Editing a minibinder against a putative Lewinellaceae transcriptional regulator

A phenylalanine, set among leucines on a helix, is the landmark of this site on a putative transcriptional regulator from Lewinellaceae. The binder facing it is an 87-residue helical minibinder. All structures and binding effects here are model predictions, so experiments might show something different.

Target sequence, possibly one domain of the protein: MQSPPTASELAILQLLWDNGPLTVRQVHDALSEEKEVGYTTTLKTMQVMLDRGFLTREAQGRGHIYAAAIAKEDTQDKLLDNFLDRTFGGSVKGLVMRALGNRKASRKDIQELKALIDRLENEDQ

Starting binder: SIQDEAEIFLYIVHDGMSDGLKAAASLRRRARRAGGSRRGRRLRRREELVQAALEILVLAAEQVMREFGAPPFVVRRIARLKRRVEA

Predicted complex (target, then binder):
Amino acid sequence: MQSPPTASELAILQLLWDNGPLTVRQVHDALSEEKEVGYTTTLKTMQVMLDRGFLTREAQGRGHIYAAAIAKEDTQDKLLDNFLDRTFGGSVKGLVMRALGNRKASRKDIQELKALIDRLENEDQ
Amino acid sequence: SIQDEAEIFLYIVHDGMSDGLKAAASLRRRARRAGGSRRGRRLRRREELVQAALEILVLAAEQVMREFGAPPFVVRRIARLKRRVEA
């Protein structure tokens, strides 16, 4: 994979990972529920994604269905690692501790969250 | 851009939170069916851990939105999911 998906491309991949193969119309209708996007823009984005190897396409009746060609977990892990490396020193812990410092959380709330984090780490082995 | 990467992070976290909410609901239903048994106690403990992870993800999402901004529709998606986590 040459370059990572853009935010627009990831939104399309998420729909396909969640729902299985979809037509361009179905993808467009789902995206349009939350933001304005043109059908032609969605079509062009999916054509670019096909060319980049992010999607596959099969004929179905008079149209086409598209499926994600790249794995969800691997793609998401790479994107998360890249972001965290550039912003929070590669550390989810650093992000969470900064979030806790910015909130007016009670001493009890903070202790409970720390205890739960420790418990999660121990159970993951 | 860093703003695009932050938006990508928020999409991924939202997906994880959605999966976590489904998992917590399933564990809660299964624990109710198992009652006060050893299995029921294990299922409730796992639900509590999933709930804690969801609360951590909400904090992380809010911090990223605070530091880098987000489109209004992303903010609304996270806010809706936060309410479900807190319910």

Each design edits the parent, the best binder so far, and is compared with it. Edits carry forward only when a design becomes the new parent.

Q: Does p.Ile12Met + p.Ala52Leu disrupt the binder's association with the target?

A: Yes, predicted association is severely disrupted. In the parent, Ile12 on helix 1 nestles against target Leu10, Gln76, Leu79 and Leu80, while Ala52 on helix 2 meets target Leu116. The edited binder cannot be placed reliably, so its contacts offer no explanation and neither edit can be singled out.

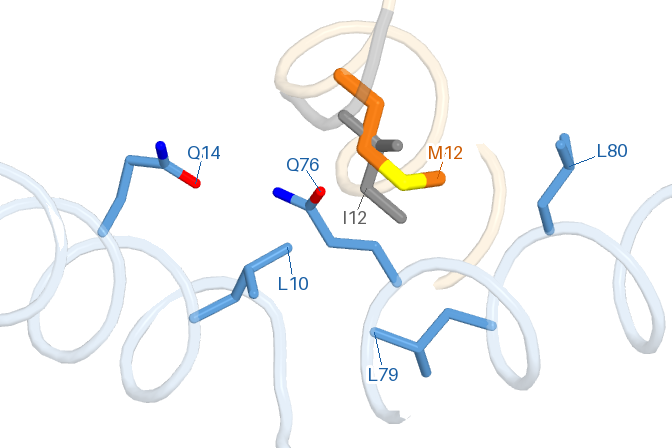
Binder edit p.Ile12Met beside target Leu10, Gln76, Leu79 and Leu80, with the old side chain gray, the new one orange and target residues blue. Each close-up shows one of several predicted models, with close polar atoms joined by dashes; the text counts only contacts that most of the models share.

Q: Does p.Ala53Lys reduce how well the binder holds onto the target?

A: No, the predicted hold becomes firmer, and this design becomes the parent. Ala53 on helix 2 only grazes target Leu120. Lysine lies against that leucine and forms a salt bridge with target Asp124, so both its long hydrocarbon stem and its charged tip may help.

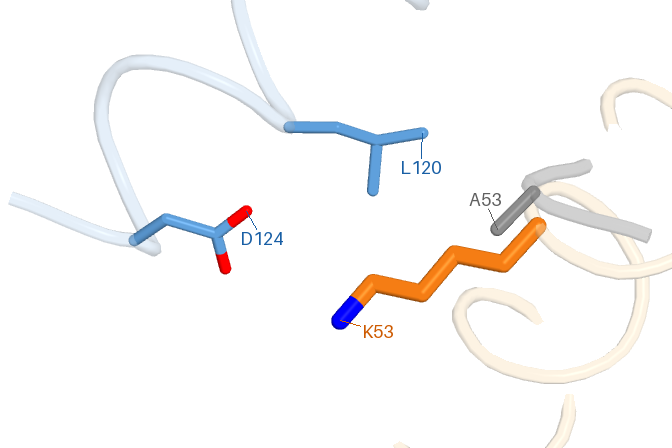
Binder edit p.Ala53Lys with target Leu120 and Asp124.

Q: Is p.Glu55Ala + p.Ile56Leu expected to enhance or reduce affinity?

A: It is expected to enhance it, and both helix 2 edits carry forward. Binder position 55 has no lasting target contact either way. At 56, isoleucine meets target Leu113 and Leu116, whereas leucine meets Val96, Leu113 and Ile117. Leucine's shape may suit this hydrophobic patch better, though the pairing leaves the credit unassigned.

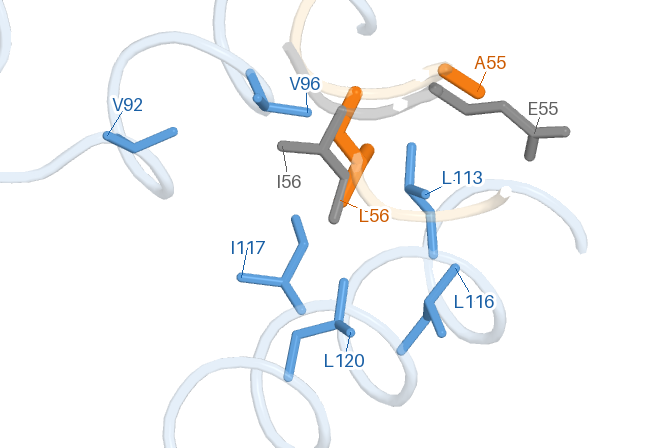
Binder edits p.Glu55Ala + p.Ile56Leu with target Val96, Leu113, Leu116 and Ile117.

Q: Would p.Lys53Ala + p.Leu56Ile likely compromise the binder's hold?

A: Yes, the predicted loss is large. Binder residue 53 lets go of target Leu120, and residue 56 keeps target Leu113 but loses Val96 and Ile117. These reversions leave binder Ala55 in place, which suggests that it cannot sustain the earlier gains alone.

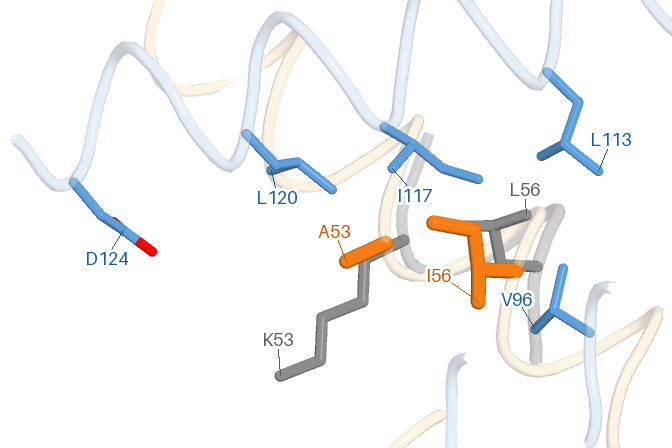
Binder edits p.Lys53Ala + p.Leu56Ile with target Val96, Leu113, Ile117 and Leu120.

Q: What happens to binding when the binder carries p.Ile2His?

A: Predicted binding deteriorates sharply. Ile2, at the start of helix 1, rests against target Phe83 and Thr87, while histidine merely brushes Phe83. Binder Tyr11 also loses contacts farther along the helix. A polar ring seems a poor substitute for an aliphatic side chain here.

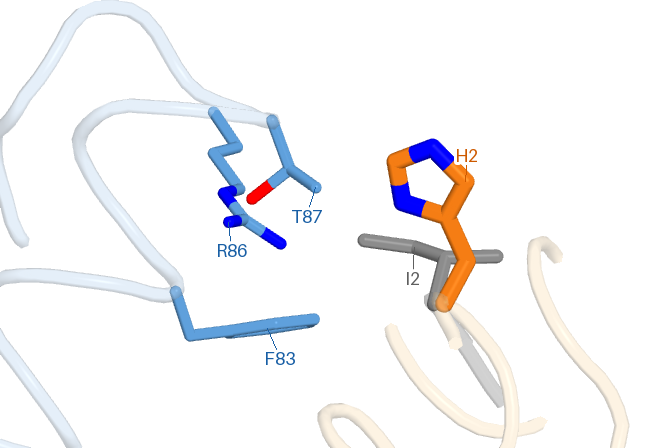
Binder edit p.Ile2His with target Phe83, Arg86 and Thr87.

Q: Does p.Glu67Ile + p.Phe73Trp favour or disfavour binding?

A: It is predicted to disfavour binding. On helix 2, Ile67 keeps the contact with target Phe88 but gives up glutamate's salt bridge to target Arg98. On helix 3, Trp73 retains target Lys35 and adds Glu34. The missing charge pair is a plausible cause, but neither edit is isolated.

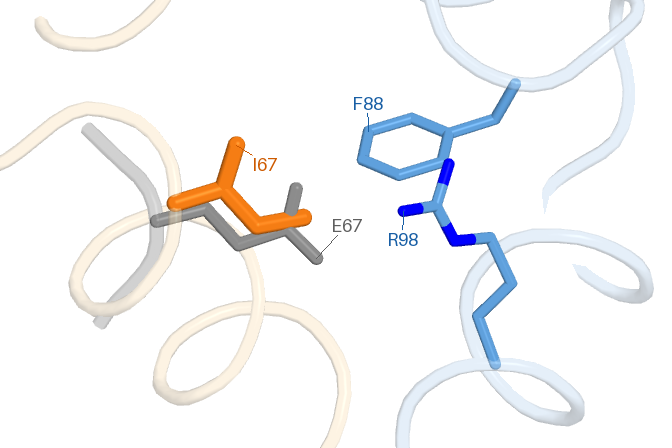
Binder edit p.Glu67Ile with target Phe88 and Arg98.

Q: Does p.Glu5Asn disrupt association with the target?

A: Yes, modelled association is badly disrupted. Glu5 on helix 1 leans on target Phe83 and forms a salt bridge with target Arg86. The shorter, neutral asparagine keeps only Phe83, and binder Ile2 slips off that ring. Losing touch with Arg86 may account for part of the cost.

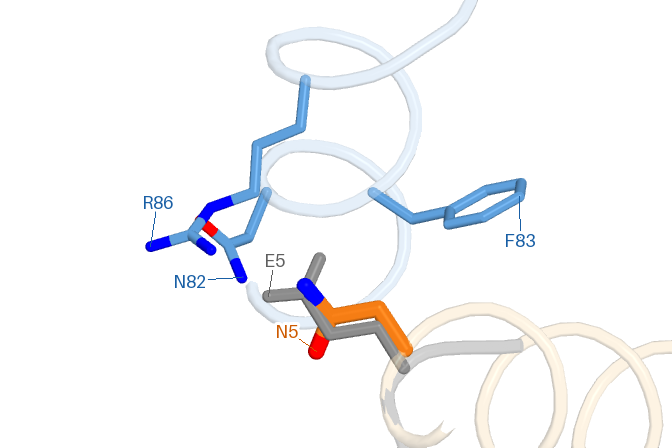
Binder edit p.Glu5Asn with target Asn82, Phe83 and Arg86.

Q: May I ask whether p.Ala60Gly + p.Arg77His reduces the binder's hold?

A: Yes, the predicted hold is greatly reduced. Ala60 on helix 2 sits against target Leu95, which glycine scarcely reaches, and glycine also tends to destabilise helices. On helix 3, His77 trades arginine's salt bridge with target Glu34 for a hydrogen bond and packing. Either edit could be responsible.

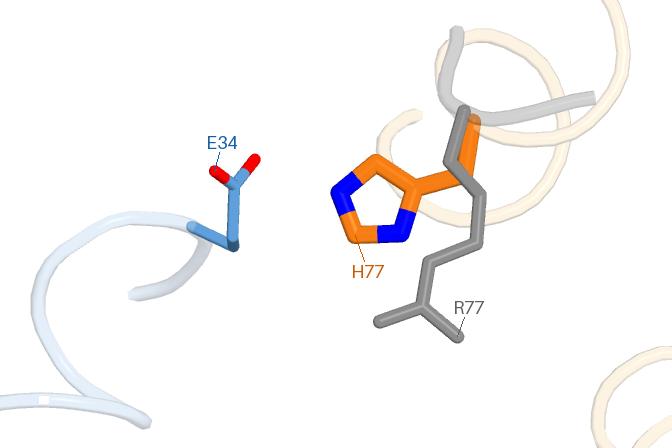
Binder edit p.Arg77His with target Glu34.

Q: Is p.Glu5Ala expected to be affinity-enhancing or affinity-reducing?

A: It is expected to be reducing. Like asparagine, alanine keeps target Phe83 and loses the salt bridge to target Arg86. Its penalty is milder, perhaps because alanine suits a helix better.

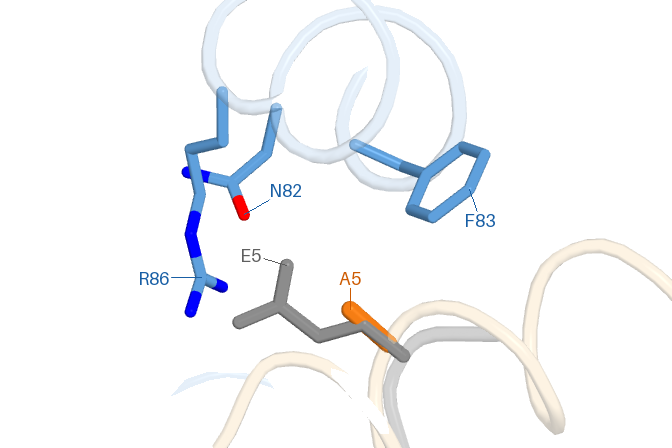
Binder edit p.Glu5Ala with target Asn82, Phe83 and Arg86.

Q: Would p.Arg66Tyr likely compromise the hold on the target?

A: Yes, the computed hold weakens. Arg66 on helix 2 lies near the like charge of target Arg103, whereas tyrosine just skims target Asn102. Removing a repulsion would ordinarily help, so the contacts do not explain this result.

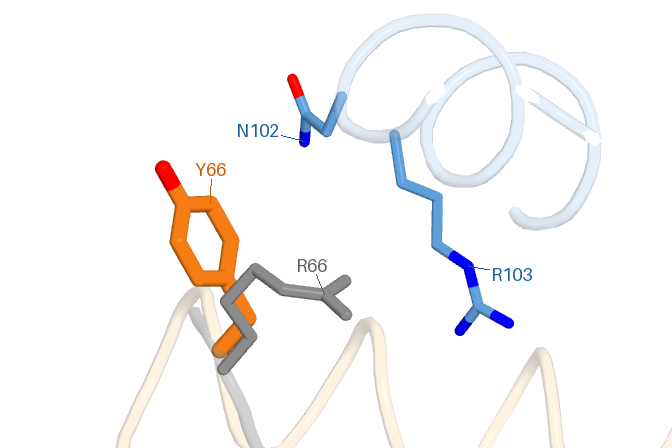
Binder edit p.Arg66Tyr with target Asn102 and Arg103.

Q: What happens to binding with p.Ile8Ala?

A: Predicted binding improves, and this design becomes the parent. Ile8 on helix 1 touches target Thr6, Ala7, Leu10 and Leu79, of which alanine keeps only Ala7. However, binder Asp4 now settles against target Thr6 and Ala7 and hydrogen-bonds to the Ala7 backbone. The edit may let this end of the helix seat more comfortably.

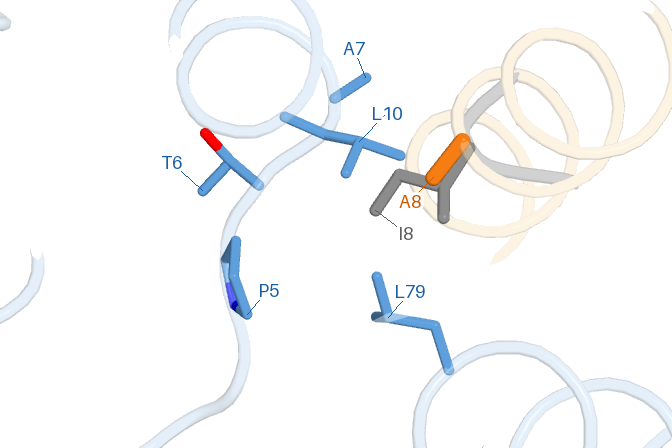
Binder edit p.Ile8Ala with target Thr6, Ala7, Leu10 and Leu79.

Q: Is binding favoured or disfavoured by p.Glu7Gln + p.Ile12Leu?

A: It is strongly disfavoured in the prediction. On the parent's helix 1, Glu7 touches target Ala7, and Ile12 sits among target Leu10, Gln76, Leu79 and Leu80. No trustworthy arrangement emerges for the edited complex, so the loss cannot be traced to particular contacts.

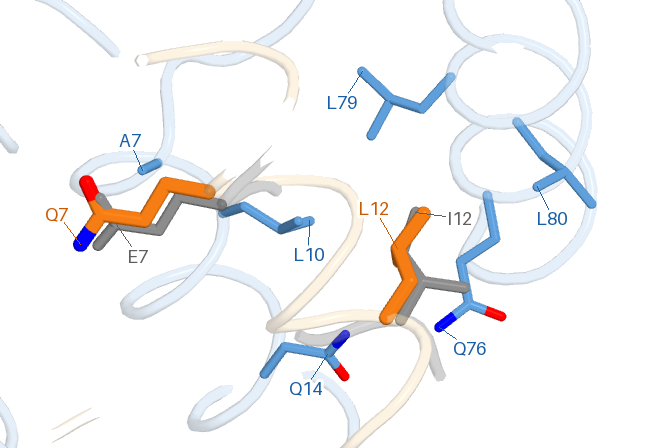
Binder edits p.Glu7Gln + p.Ile12Leu with target Ala7, Leu10, Gln76, Leu79 and Leu80.

Q: Does p.Glu5Met disrupt the binder's association?

A: No, predicted association is essentially unaffected, and the parent stays. Methionine forfeits the salt bridge but lies along target Asn82, Phe83 and Arg86. Taken with asparagine and alanine, this suggests that binder position 5 needs to reach Arg86, whether through charge or packing.

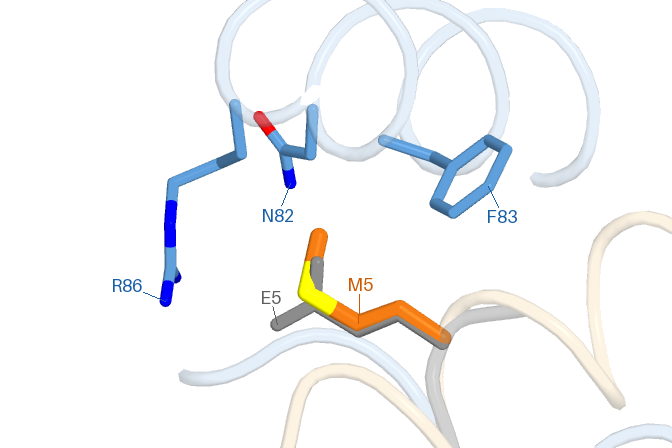
Binder edit p.Glu5Met with target Asn82, Phe83 and Arg86.

Q: Does p.Ala52Trp reduce how well the binder holds on?

A: No, the modelled hold is about the same, and the edit is not kept. Tryptophan preserves alanine's contact with target Leu116 and adds Leu113, to no evident benefit. Room for bulk here hints that p.Ile12Met is the costlier edit in the first design, although the parents differ.

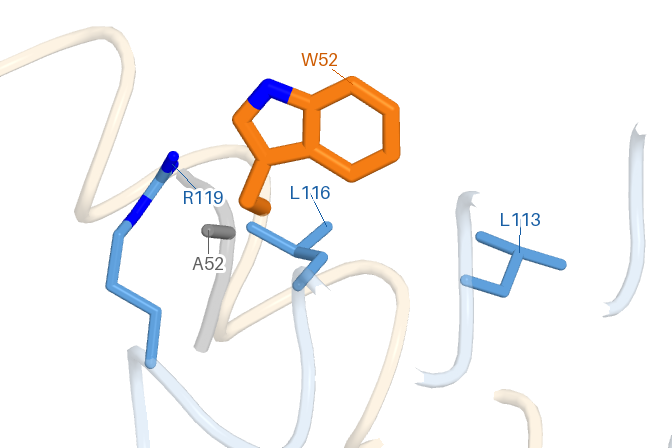
Binder edit p.Ala52Trp with target Leu113, Leu116 and Arg119.

Q: Is p.Leu49Phe + p.Arg76Lys expected to enhance or reduce affinity?

A: It is expected to do neither, so the parent stays. Leu49 on helix 2 meets target Glu123, and phenylalanine also spreads over target Leu116, Arg119 and Leu120. On helix 3, Lys76 loses arginine's faint contact with target Glu34. Again, a broader contact brings no clear gain, though the edits could offset each other.

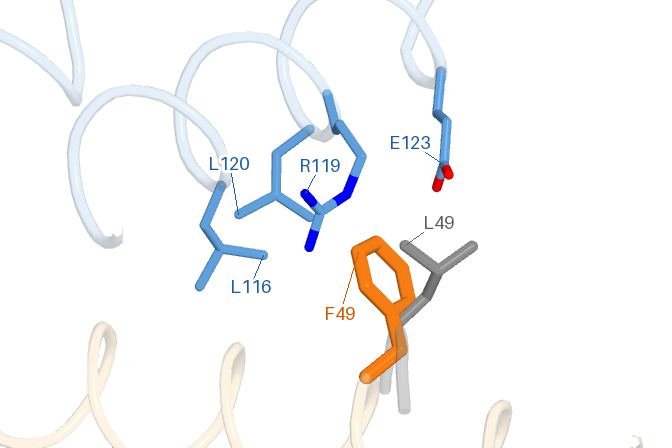
Binder edit p.Leu49Phe with target Leu116, Arg119, Leu120 and Glu123.

Q: Would p.Phe9Leu likely compromise the binder's hold?

A: Yes, a looser hold is predicted. Phe9 on helix 1 spans target Leu80, Phe83 and Leu95. Leucine falls short of Leu95, and binder Ile2, Ile12 and Val64 lose contacts too. The smaller side chain probably underfills this hydrophobic centre.

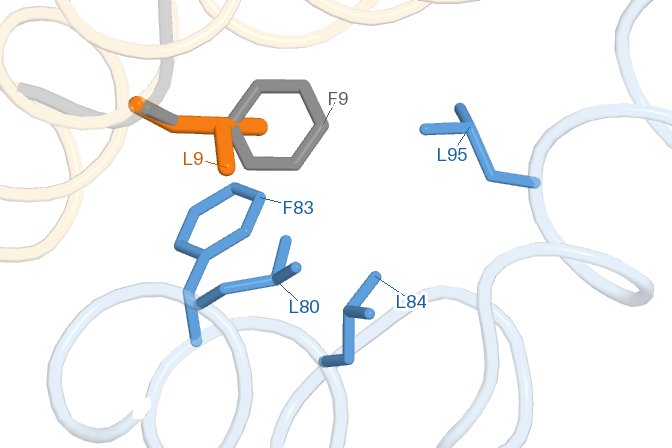
Binder edit p.Phe9Leu with target Leu80, Phe83, Leu84 and Leu95.

Q: What happens to binding when the binder carries p.Ile12Leu alone?

A: Predicted binding deteriorates. Leucine keeps target Leu10 and Gln76 but loses Leu79 and Leu80. Since it is the same size as isoleucine, the position of the branch appears to matter. The loss is smaller than with p.Glu7Gln alongside, suggesting that edit adds a cost in the pair.

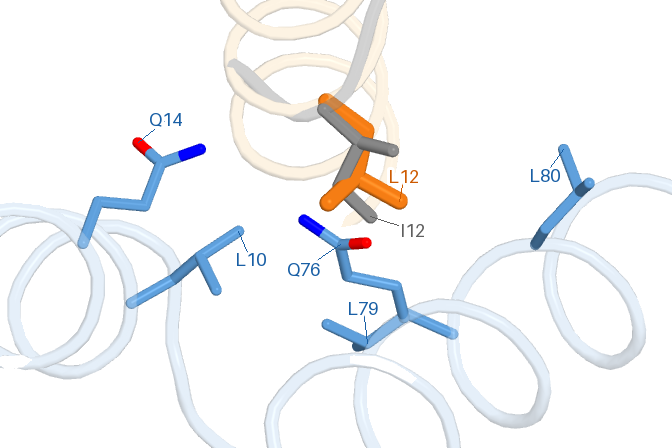
Binder edit p.Ile12Leu with target Leu10, Gln76, Leu79 and Leu80.

Q: Does p.Ala8Arg favour or disfavour binding?

A: It is predicted to do neither, and the parent stays. Where alanine meets only target Ala7, arginine also reaches target Thr6, Leu10 and Leu79 and hydrogen-bonds to the Pro5 backbone. Losses elsewhere, including binder Asp4's contact with target Thr6, may cancel these gains. Small size alone therefore does not explain alanine's advantage over isoleucine.

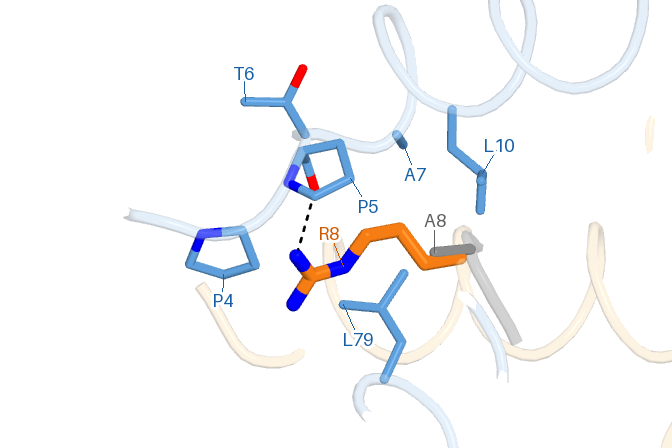
Binder edit p.Ala8Arg with target Pro5, Thr6, Ala7, Leu10 and Leu79.

Q: Does p.Phe9Trp + p.Arg80Leu disrupt association with the target?

A: Yes, computed association weakens. Binder Trp9 keeps target Leu80 and Phe83 but, like leucine at this position, misses Leu95. On helix 3, replacing binder Arg80 removes a glancing contact with target Glu34. A poorer fit at position 9 seems the likelier cause, although tryptophan is not tested alone.

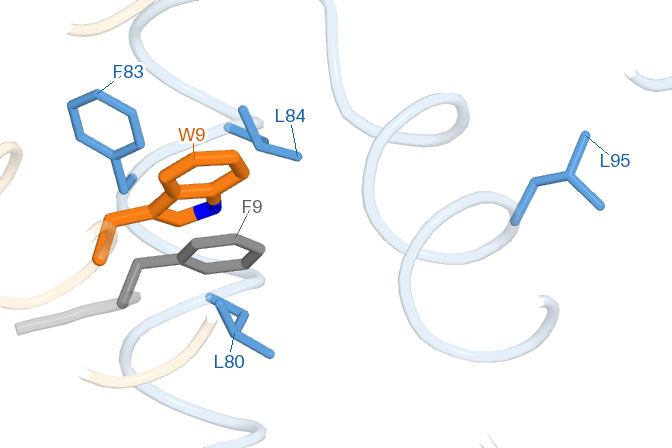
Binder edit p.Phe9Trp with target Leu80, Phe83, Leu84 and Leu95.

The best design overall carries p.Ile8Ala + p.Ala53Lys + p.Glu55Ala + p.Ile56Leu. It is predicted to bind far better than the starting binder, and its interface is modelled with confidence.

Final binder: SIQDEAEAFLYIVHDGMSDGLKAAASLRRRARRAGGSRRGRRLRRREELVQAKLALLVLAAEQVMREFGAPPFVVRRIARLKRRVEA

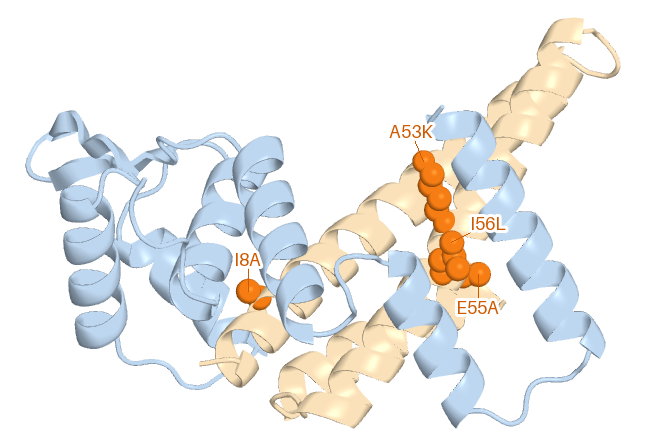
The whole final complex, with the target pale blue, the binder pale orange and the side chains that differ from the start as orange spheres.

The predictions favour a binder whose first helix closely fits the hydrophobic surface around target Phe83. That means isoleucine at binder position 2, phenylalanine at 9 to reach target Leu95, and isoleucine at 12 against target Leu79 and Leu80. Binder position 5 does best with a side chain long enough to engage target Arg86, such as glutamate or methionine. At binder position 8, alanine outperforms isoleucine, and arginine does about as well as alanine.

On helix 2, the predictions favour Lys53 against target Leu120, although its salt bridge to target Asp124 does not persist. With evidence only from paired edits, they also favour binder Leu56 (introduced with Ala55) beside target Val96 and Leu113, binder Ala60 against target Leu95, and the salt bridges from binder Glu67 and Arg77 to target Arg98 and Glu34. Extra bulk at binder positions 49 and 52 brings no clear gain. The binder changes to avoid are histidine at 2, short side chains at 5, tyrosine at 66, and even conservative-looking swaps at 9 and 12, where shape seems to matter as well as hydrophobicity.